Minibinder design against the endolytic peptidoglycan transglycosylase RlpA

Target sequence, from Pseudomonadota RlpA (possibly a single domain): MISGARLALFALAAAACVTASGVEARSAVRAQAGVASWYGPGFHGRTTANGERFNTHALTAAHRTLPFGTKVRVTNNSNGRSVVVRINDRGPYAGGRVIDLSNASARSIGLSGLAKVSLARM

Starting minibinder, 63 residues: MADFDKVRAEADRLIAAGDKEKLRALLKELETDPKYTEMGKTNQLSVQKEYLELKAKIKKAIQ

Computed backbone of the complex, before any changes:
Amino acid sequence: MISGARLALFALAAAACVTASGVEARSAVRAQAGVASWYGPGFHGRTTANGERFNTHALTAAHRTLPFGTKVRVTNNSNGRSVVVRINDRGPYAGGRVIDLSNASARSIGLSGLAKVSLARM
Amino acid sequence: MADFDKVRAEADRLIAAGDKEKLRALLKELETDPKYTEMGKTNQLSVQKEYLELKAKIKKAIQ
């Protein structure tokens, strides 16, 4: 339980603690930002890096380092739409790209070309 | 894969310069050097896509 001294510190610092509390204190929102693309036609049924078959209709994605099975919220920064994908592949390794989405994932957030996205690990 | 960002940047530079002869040489390198052709065969499907997309971009620029 927060002691009266800690409670009084919050209350006493109406100006100073409020200004200090404006500093980002949470590290859980260390979202990666970058360019997203997606798999074109012809990749359905091919094997991804985790050994499963790519399903263009499933909500999956490639990421360089996140463990396979990790859930990631992907937000299209141009329209604010988001989708949660499961990581099942590796890459991309080029040009500010941070994620490659299945076609279903890309369609659900309105990607029509390369687009800037924000990633948040769930 | 380690050098592929450098190859992409070189391709972009050559496309901007309109240097078709160097683009043809780069395309030949991409299609013959195992460090690139293995990208087309990898089990990392996103990497296959990156390789194919770069080749297509260069081929379009040579036309």

The site spans strands and loops of RlpA. It includes aromatic side chains (Tyr39, Phe43, Phe54), acids (Asp89, Asp100) and a loop stretch running from Arg90 through Pro92, Tyr93, Ala94 and Gly95 to Arg97.

All structures and binding effects here are computed, and none has been measured. Each variant is made from, and compared with, the incumbent, meaning the best design so far. The first incumbent is the starting design, which cannot be placed on the target with confidence.

1. V47F/Q48R has a likely negative predicted binding outlook. On binder helix 4, a small branched side chain becomes aromatic and its neutral neighbour becomes positive. Neither design has a reliable position on RlpA, so contacts cannot explain the result. The starting design stays.

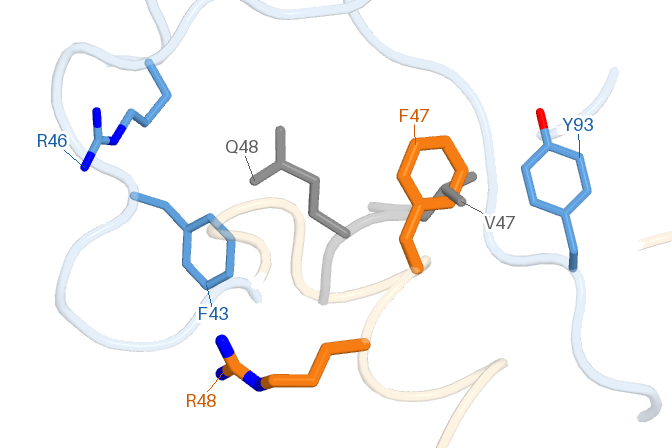
V47F/Q48R with target Phe43, Arg46 and Tyr93, showing old side chains in gray, new ones in orange and target residues in blue. These views use one predicted model apiece and draw its polar contacts as dashes; a bond that most other predictions lack is treated as absent in the text.

2. S46F/E53I in the binder is expected to lower affinity for the target. Helix 4 trades a small hydroxyl and an acid for bulky hydrophobic groups. The added nonpolar surface yields no well-defined complex, and the pair is dropped.

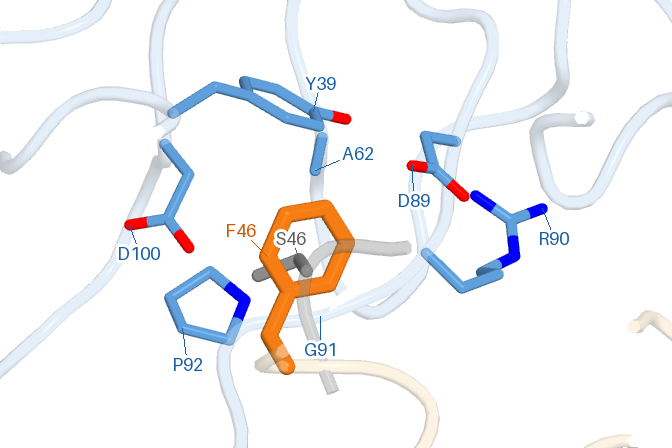
S46F with target Tyr39, Ala62, Asp89, Arg90, Gly91, Pro92 and Asp100.

3. For the binder in complex with the target, L45N/E50S is predicted to be an affinity-reducing change. A hydrophobic side chain and an acid on helix 4 both become small, neutral and polar. The binding mode remains uncertain, leaving no contact to account for the decline.

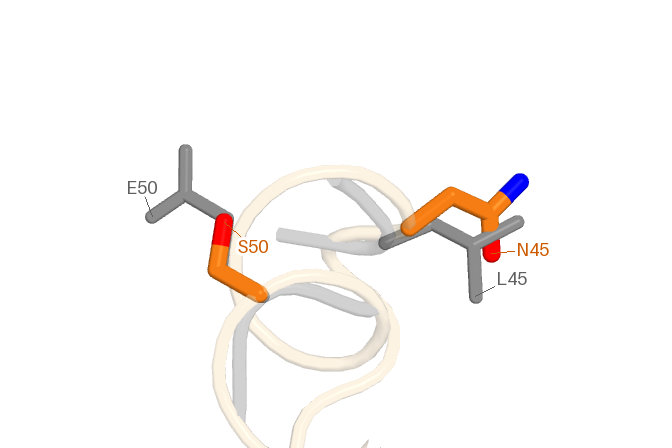
L45N/E50S, with the old binder laid onto the new pose and no target residue near enough to draw.

4. As modelled, the N43D/E50Q variant may well bind less tightly than the incumbent. It adds a negative charge in the binder loop before helix 4 and removes one from the helix itself. Docking is still unresolved, and the effects of the two mutations cannot be separated.

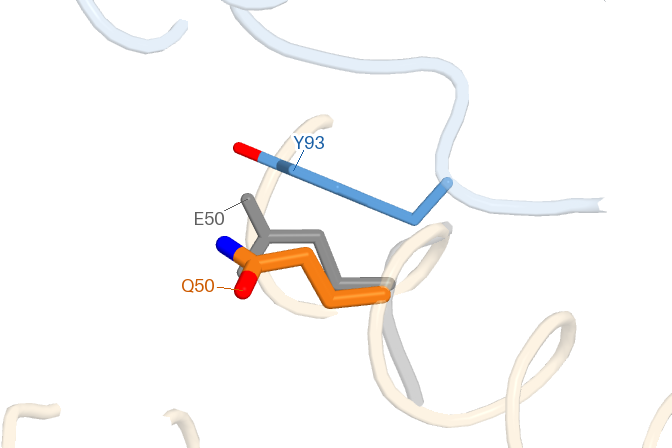
E50Q with target Tyr93, the old binder laid onto the new pose.

5. The computed binding outlook for L45F/E50D is likely negative. Both mutations preserve chemical class, enlarging the binder's hydrophobic residue 45 and shortening its acidic residue 50. There is no trustworthy interface from which to read a cause.

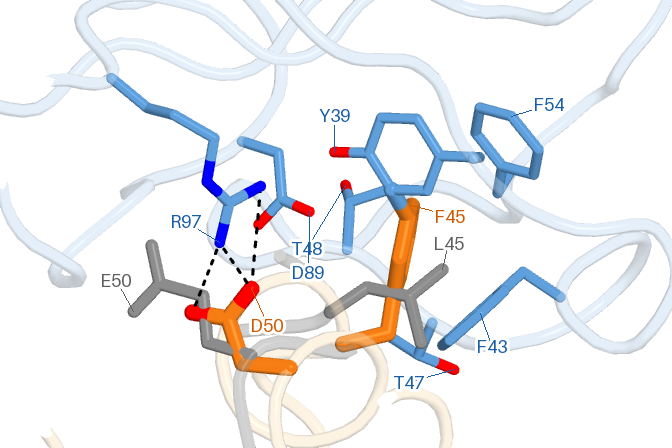
L45F/E50D with target Tyr39, Phe43, Thr47, Thr48, Phe54, Asp89 and Arg97.

6. Q48K/E50Q is expected to weaken binding. Gaining a lysine and losing a glutamate makes helix 4 more positive, but the binder still finds no settled position on RlpA. The starting design remains the incumbent.

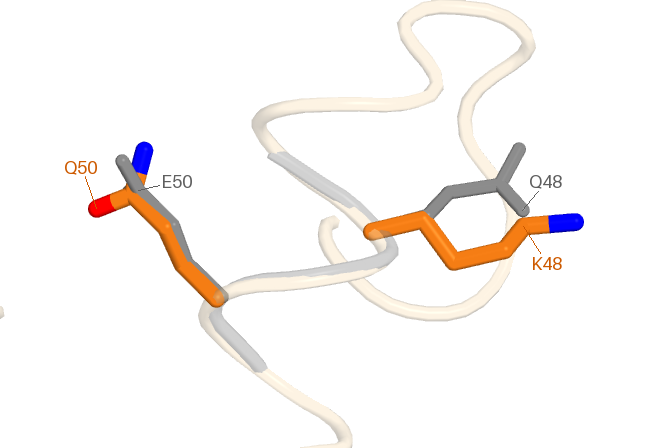
Q48K/E50Q, with the old binder laid onto the new pose and no target residue within drawing range.

7. R8W/Q44S is predicted to be a strongly affinity-enhancing change, and a well-defined complex now appears. On binder helix 1, Trp8 rests against target Ala94 and Arg97. In the loop before helix 4, binder Ser44 lies against target Arg90 and hydrogen-bonds to its backbone. Tryptophan plausibly supplies a broad packing face where arginine would be repelled by target Arg97, while the short serine may fit near the target backbone better than glutamine. Either or both could be responsible. The variant becomes the incumbent.

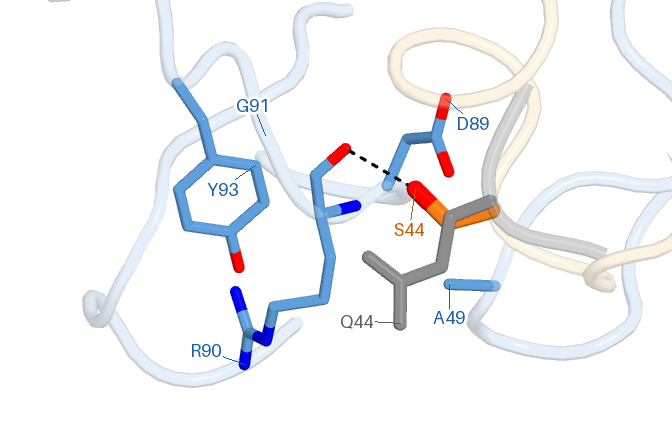
Q44S with target Ala49, Asp89, Arg90, Gly91 and Tyr93.

8. By prediction, the L45F/K49W variant may well bind far less tightly than the incumbent. Binder Leu45 nestles among target Tyr39, Phe43, Arg46, Thr48 and Phe54. Binder Lys49 lies along target Tyr39 and Phe43, hydrogen-bonds to Ser37 and the Trp38 backbone, and forms a salt bridge with Asp100, despite the nearby positive charge of Arg97. With aromatics at both positions, the complex is no longer reliably modelled. The rings may be too bulky, and tryptophan cannot replace the salt bridge. Neither mutation is kept.

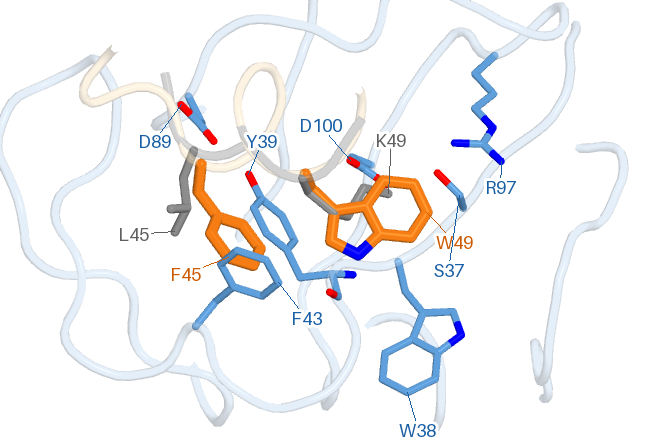
L45F/K49W laid onto the earlier design's pose, with target Ser37, Trp38, Tyr39, Phe43, Asp89, Arg97 and Asp100.

9. K49H/E53K has a strongly negative predicted binding outlook. In the incumbent, binder Lys49 pairs with target Asp100, and binder Glu53 with target Arg97. The variant has no dependable binding mode. Histidine is shorter than lysine and mostly neutral, and Lys53 would face a like charge, so the loss of charge complementarity is a reasonable explanation. The incumbent stands.

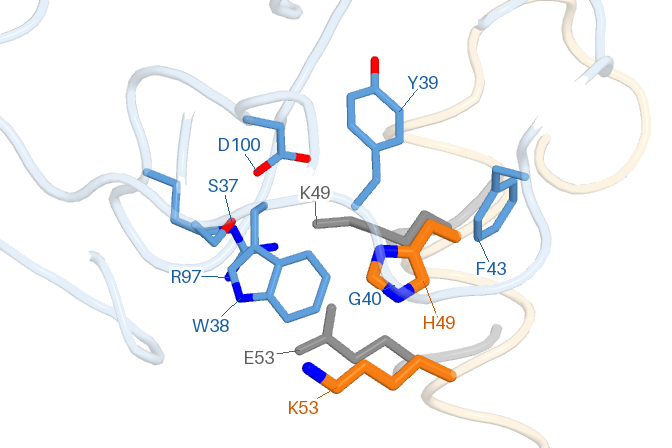
K49H/E53K with target Ser37, Trp38, Tyr39, Gly40, Phe43, Arg97 and Asp100.

10. M1F/L45M in the binder is expected to lower affinity. Binder Phe1 contacts target Tyr93, as Met1 does. Binder Met45 keeps the backbone hydrogen bond to target Asp89 and most of leucine's neighbours, but loses target Thr48. Binder Lys49 also loses its packing against target Phe43. Branched leucine may fill this hydrophobic patch better than flexible methionine, although the change at position 1 could contribute. The pair is discarded.

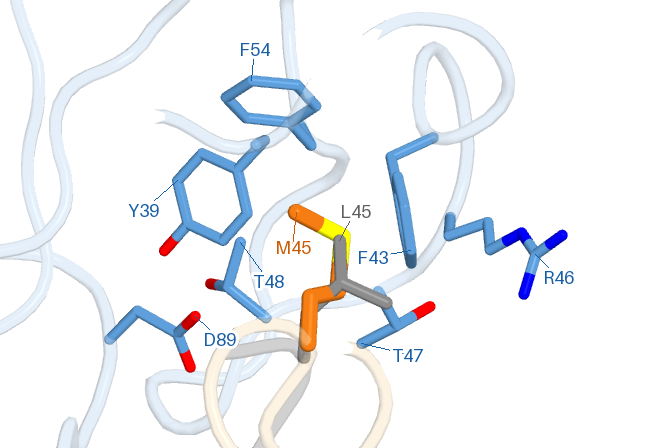
L45M with target Tyr39, Phe43, Arg46, Thr47, Thr48, Phe54 and Asp89.

11. In the modelled complex, D5F/E50K is a strongly affinity-reducing change. Binder Asp5 touches target Ala94 and hydrogen-bonds to the Gly95 backbone. Binder Glu50 sits against target Pro92 and Tyr93 and hydrogen-bonds to the backbone of Tyr93 and Ala94. The variant cannot be placed with confidence. Neither new side chain can accept a hydrogen bond, which probably loosens the hold on this target loop. Neither is carried forward.

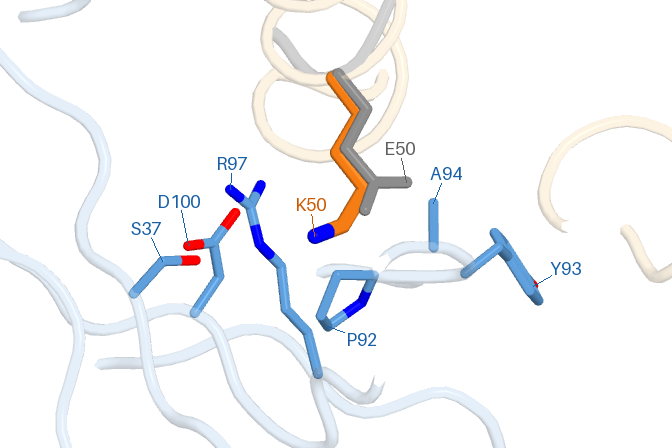
E50K laid onto the earlier design's pose, with target Ser37, Pro92, Tyr93, Ala94, Arg97 and Asp100.

12. As computed, the F4L/S44N variant may well bind much less tightly than the incumbent. Binder Phe4 packs against target Ala94, which the smaller Leu4 only grazes. Binder Asn44 still meets target Arg90 but lacks serine's hydrogen bond to its backbone. The effects spread along helix 4: binder Ser46 loses packing with target Tyr39 and Asp100, binder Lys49 loses its bond to the target Trp38 backbone, and binder Glu50 now lies near the like-charged target Asp100. This suggests a shift in how the helix sits, and the incumbent is retained.

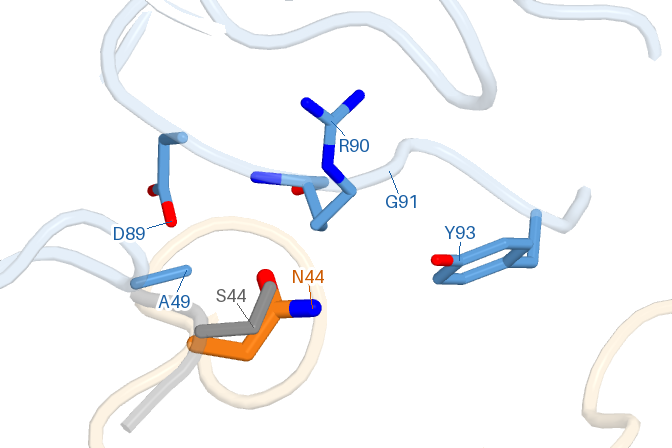
S44N with target Ala49, Asp89, Arg90, Gly91 and Tyr93.

13. V47T/E50Q has a strongly positive predicted binding outlook. Binder Thr47 only brushes target Tyr93, against which Val47 packs. Binder Gln50 keeps the hydrogen bonds to the backbone of target Tyr93 and Ala94, and its packing moves from Pro92 and Tyr93 to Pro92 and Ala94. Elsewhere, binder Trp8 gains contact with target Gly95, and binder Asn43 with target Ala49. A neutral amide may preserve the bonding without the cost of a negative charge in the vicinity of target Asp100. However, E50Q also appears in variants 4 and 6, which fare worse, so any benefit would seem to depend on an established interface or on the accompanying mutation. The variant becomes the incumbent.

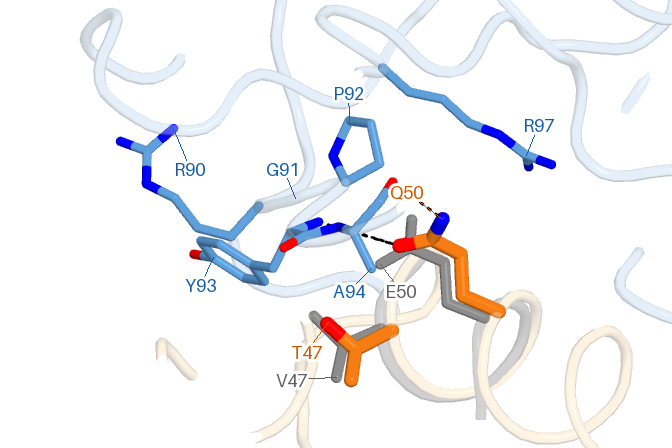
V47T/E50Q with target Arg90, Gly91, Pro92, Tyr93, Ala94 and Arg97.

14. M1Q/M39F in the binder is expected to raise affinity for the target. Binder Gln1 rests on target Tyr93, as methionine does. Position 39, on binder helix 3, makes no persistent target contact with either side chain, and binder Gln50 loses its packing against target Pro92. The contacts do not explain the gain. Both mutations pass into the new incumbent.

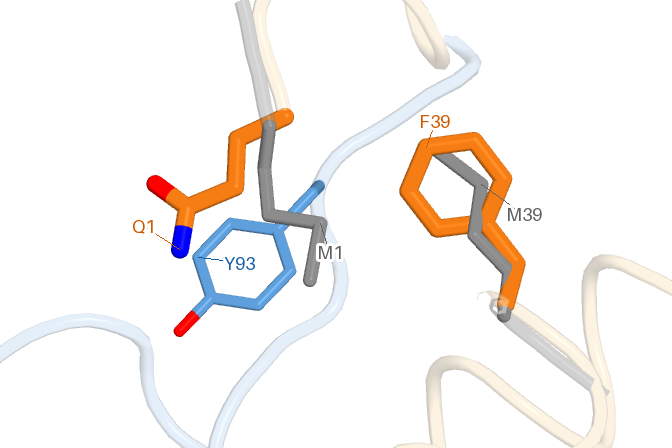
M1Q/M39F with target Tyr93.

15. For the binder in complex with the target, K49N/E53P is predicted to be a strongly affinity-reducing change. It removes the binder's salt-bridge partners for target Asp100 and Arg97, and the binding mode becomes uncertain. Asparagine is probably too short to reproduce lysine's contacts, and proline may distort helix 4. As in variant 9, the two positions change together, so their shares are unknown. The incumbent stays.

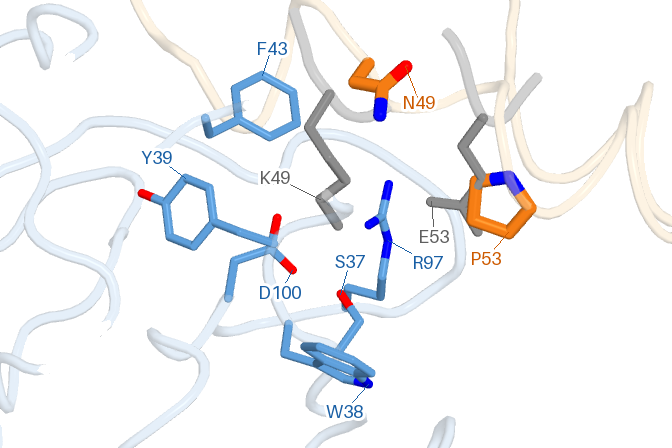
K49N/E53P with target Ser37, Trp38, Tyr39, Phe43, Arg97 and Asp100.

16. As modelled, the L45M/S46A variant may well bind far less tightly than the incumbent. Binder Leu45 occupies the target's aromatic patch, while binder Ser46 touches target Tyr39 and Asp100 and hydrogen-bonds to Asp100 through a hydroxyl that alanine lacks. No reliable complex emerges for the variant. Because variant 10 stays docked with Met45, the missing hydroxyl is a plausible contributor, but those designs differ elsewhere too. The pair is dropped.

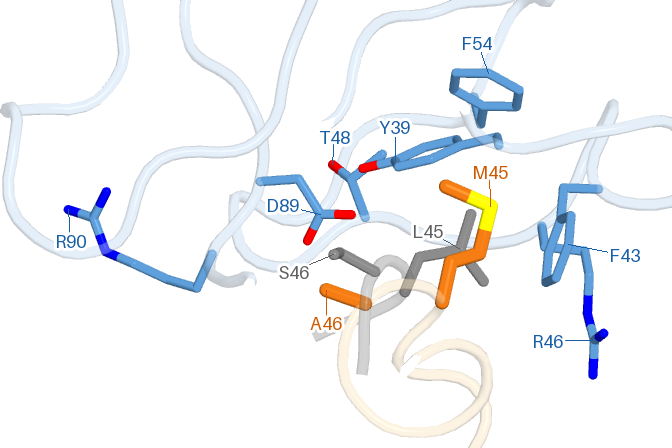
L45M/S46A with target Tyr39, Phe43, Arg46, Thr48, Phe54, Asp89 and Arg90.

The best design overall is variant 14, which carries M1Q/R8W/M39F/Q44S/V47T/E50Q. It has a confidently modelled interface and is predicted to bind far better than the starting design.

Final sequence: QADFDKVWAEADRLIAAGDKEKLRALLKELETDPKYTEFGKTNSLSTQKQYLELKAKIKKAIQ

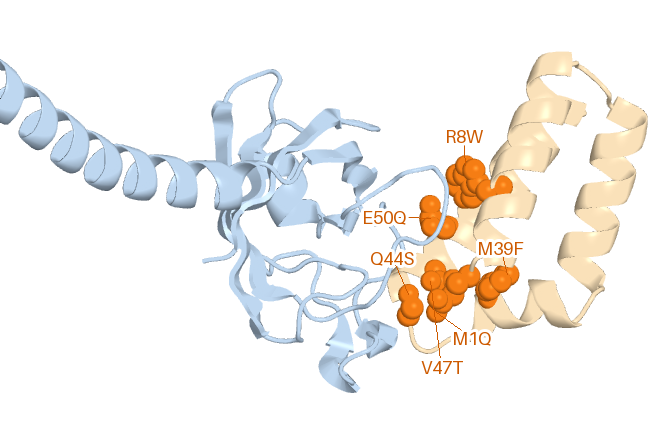
The whole final complex, with the target in pale blue, the binder in pale orange and side chains that differ from the start as orange spheres.

Against this site, the predictions favor an interface centred on binder helix 4. Leu45 supplies a branched hydrophobic side chain for the patch around target Tyr39, Phe43 and Phe54, with binder Leu52 also covering Phe43. Binder Ser46 offers a small hydroxyl to target Asp100, and the backbone at binder positions 45 and 46 bonds to target Asp89. A long positive side chain at 49 and an acid at 53 complement target Asp100 and Arg97.

Along the target loop from Arg90 to Arg97, the predictions favor polar side chains that bond to the backbone, here binder Asp5, Ser44 and the neutral Gln50. Aromatic packing from binder Phe4 and Trp8 supports them, and binder Asn43 adds a backbone hydrogen bond to target Ala49.

The predictions disfavor replacing Leu45, losing or reversing the charges at 49 and 53, removing the hydroxyls at 44 and 46, shrinking Phe4, and placing side chains that cannot accept hydrogen bonds at 5 and 50. Since every variant changes two residues, each of these preferences is an inference from paired mutations and their modelled contacts.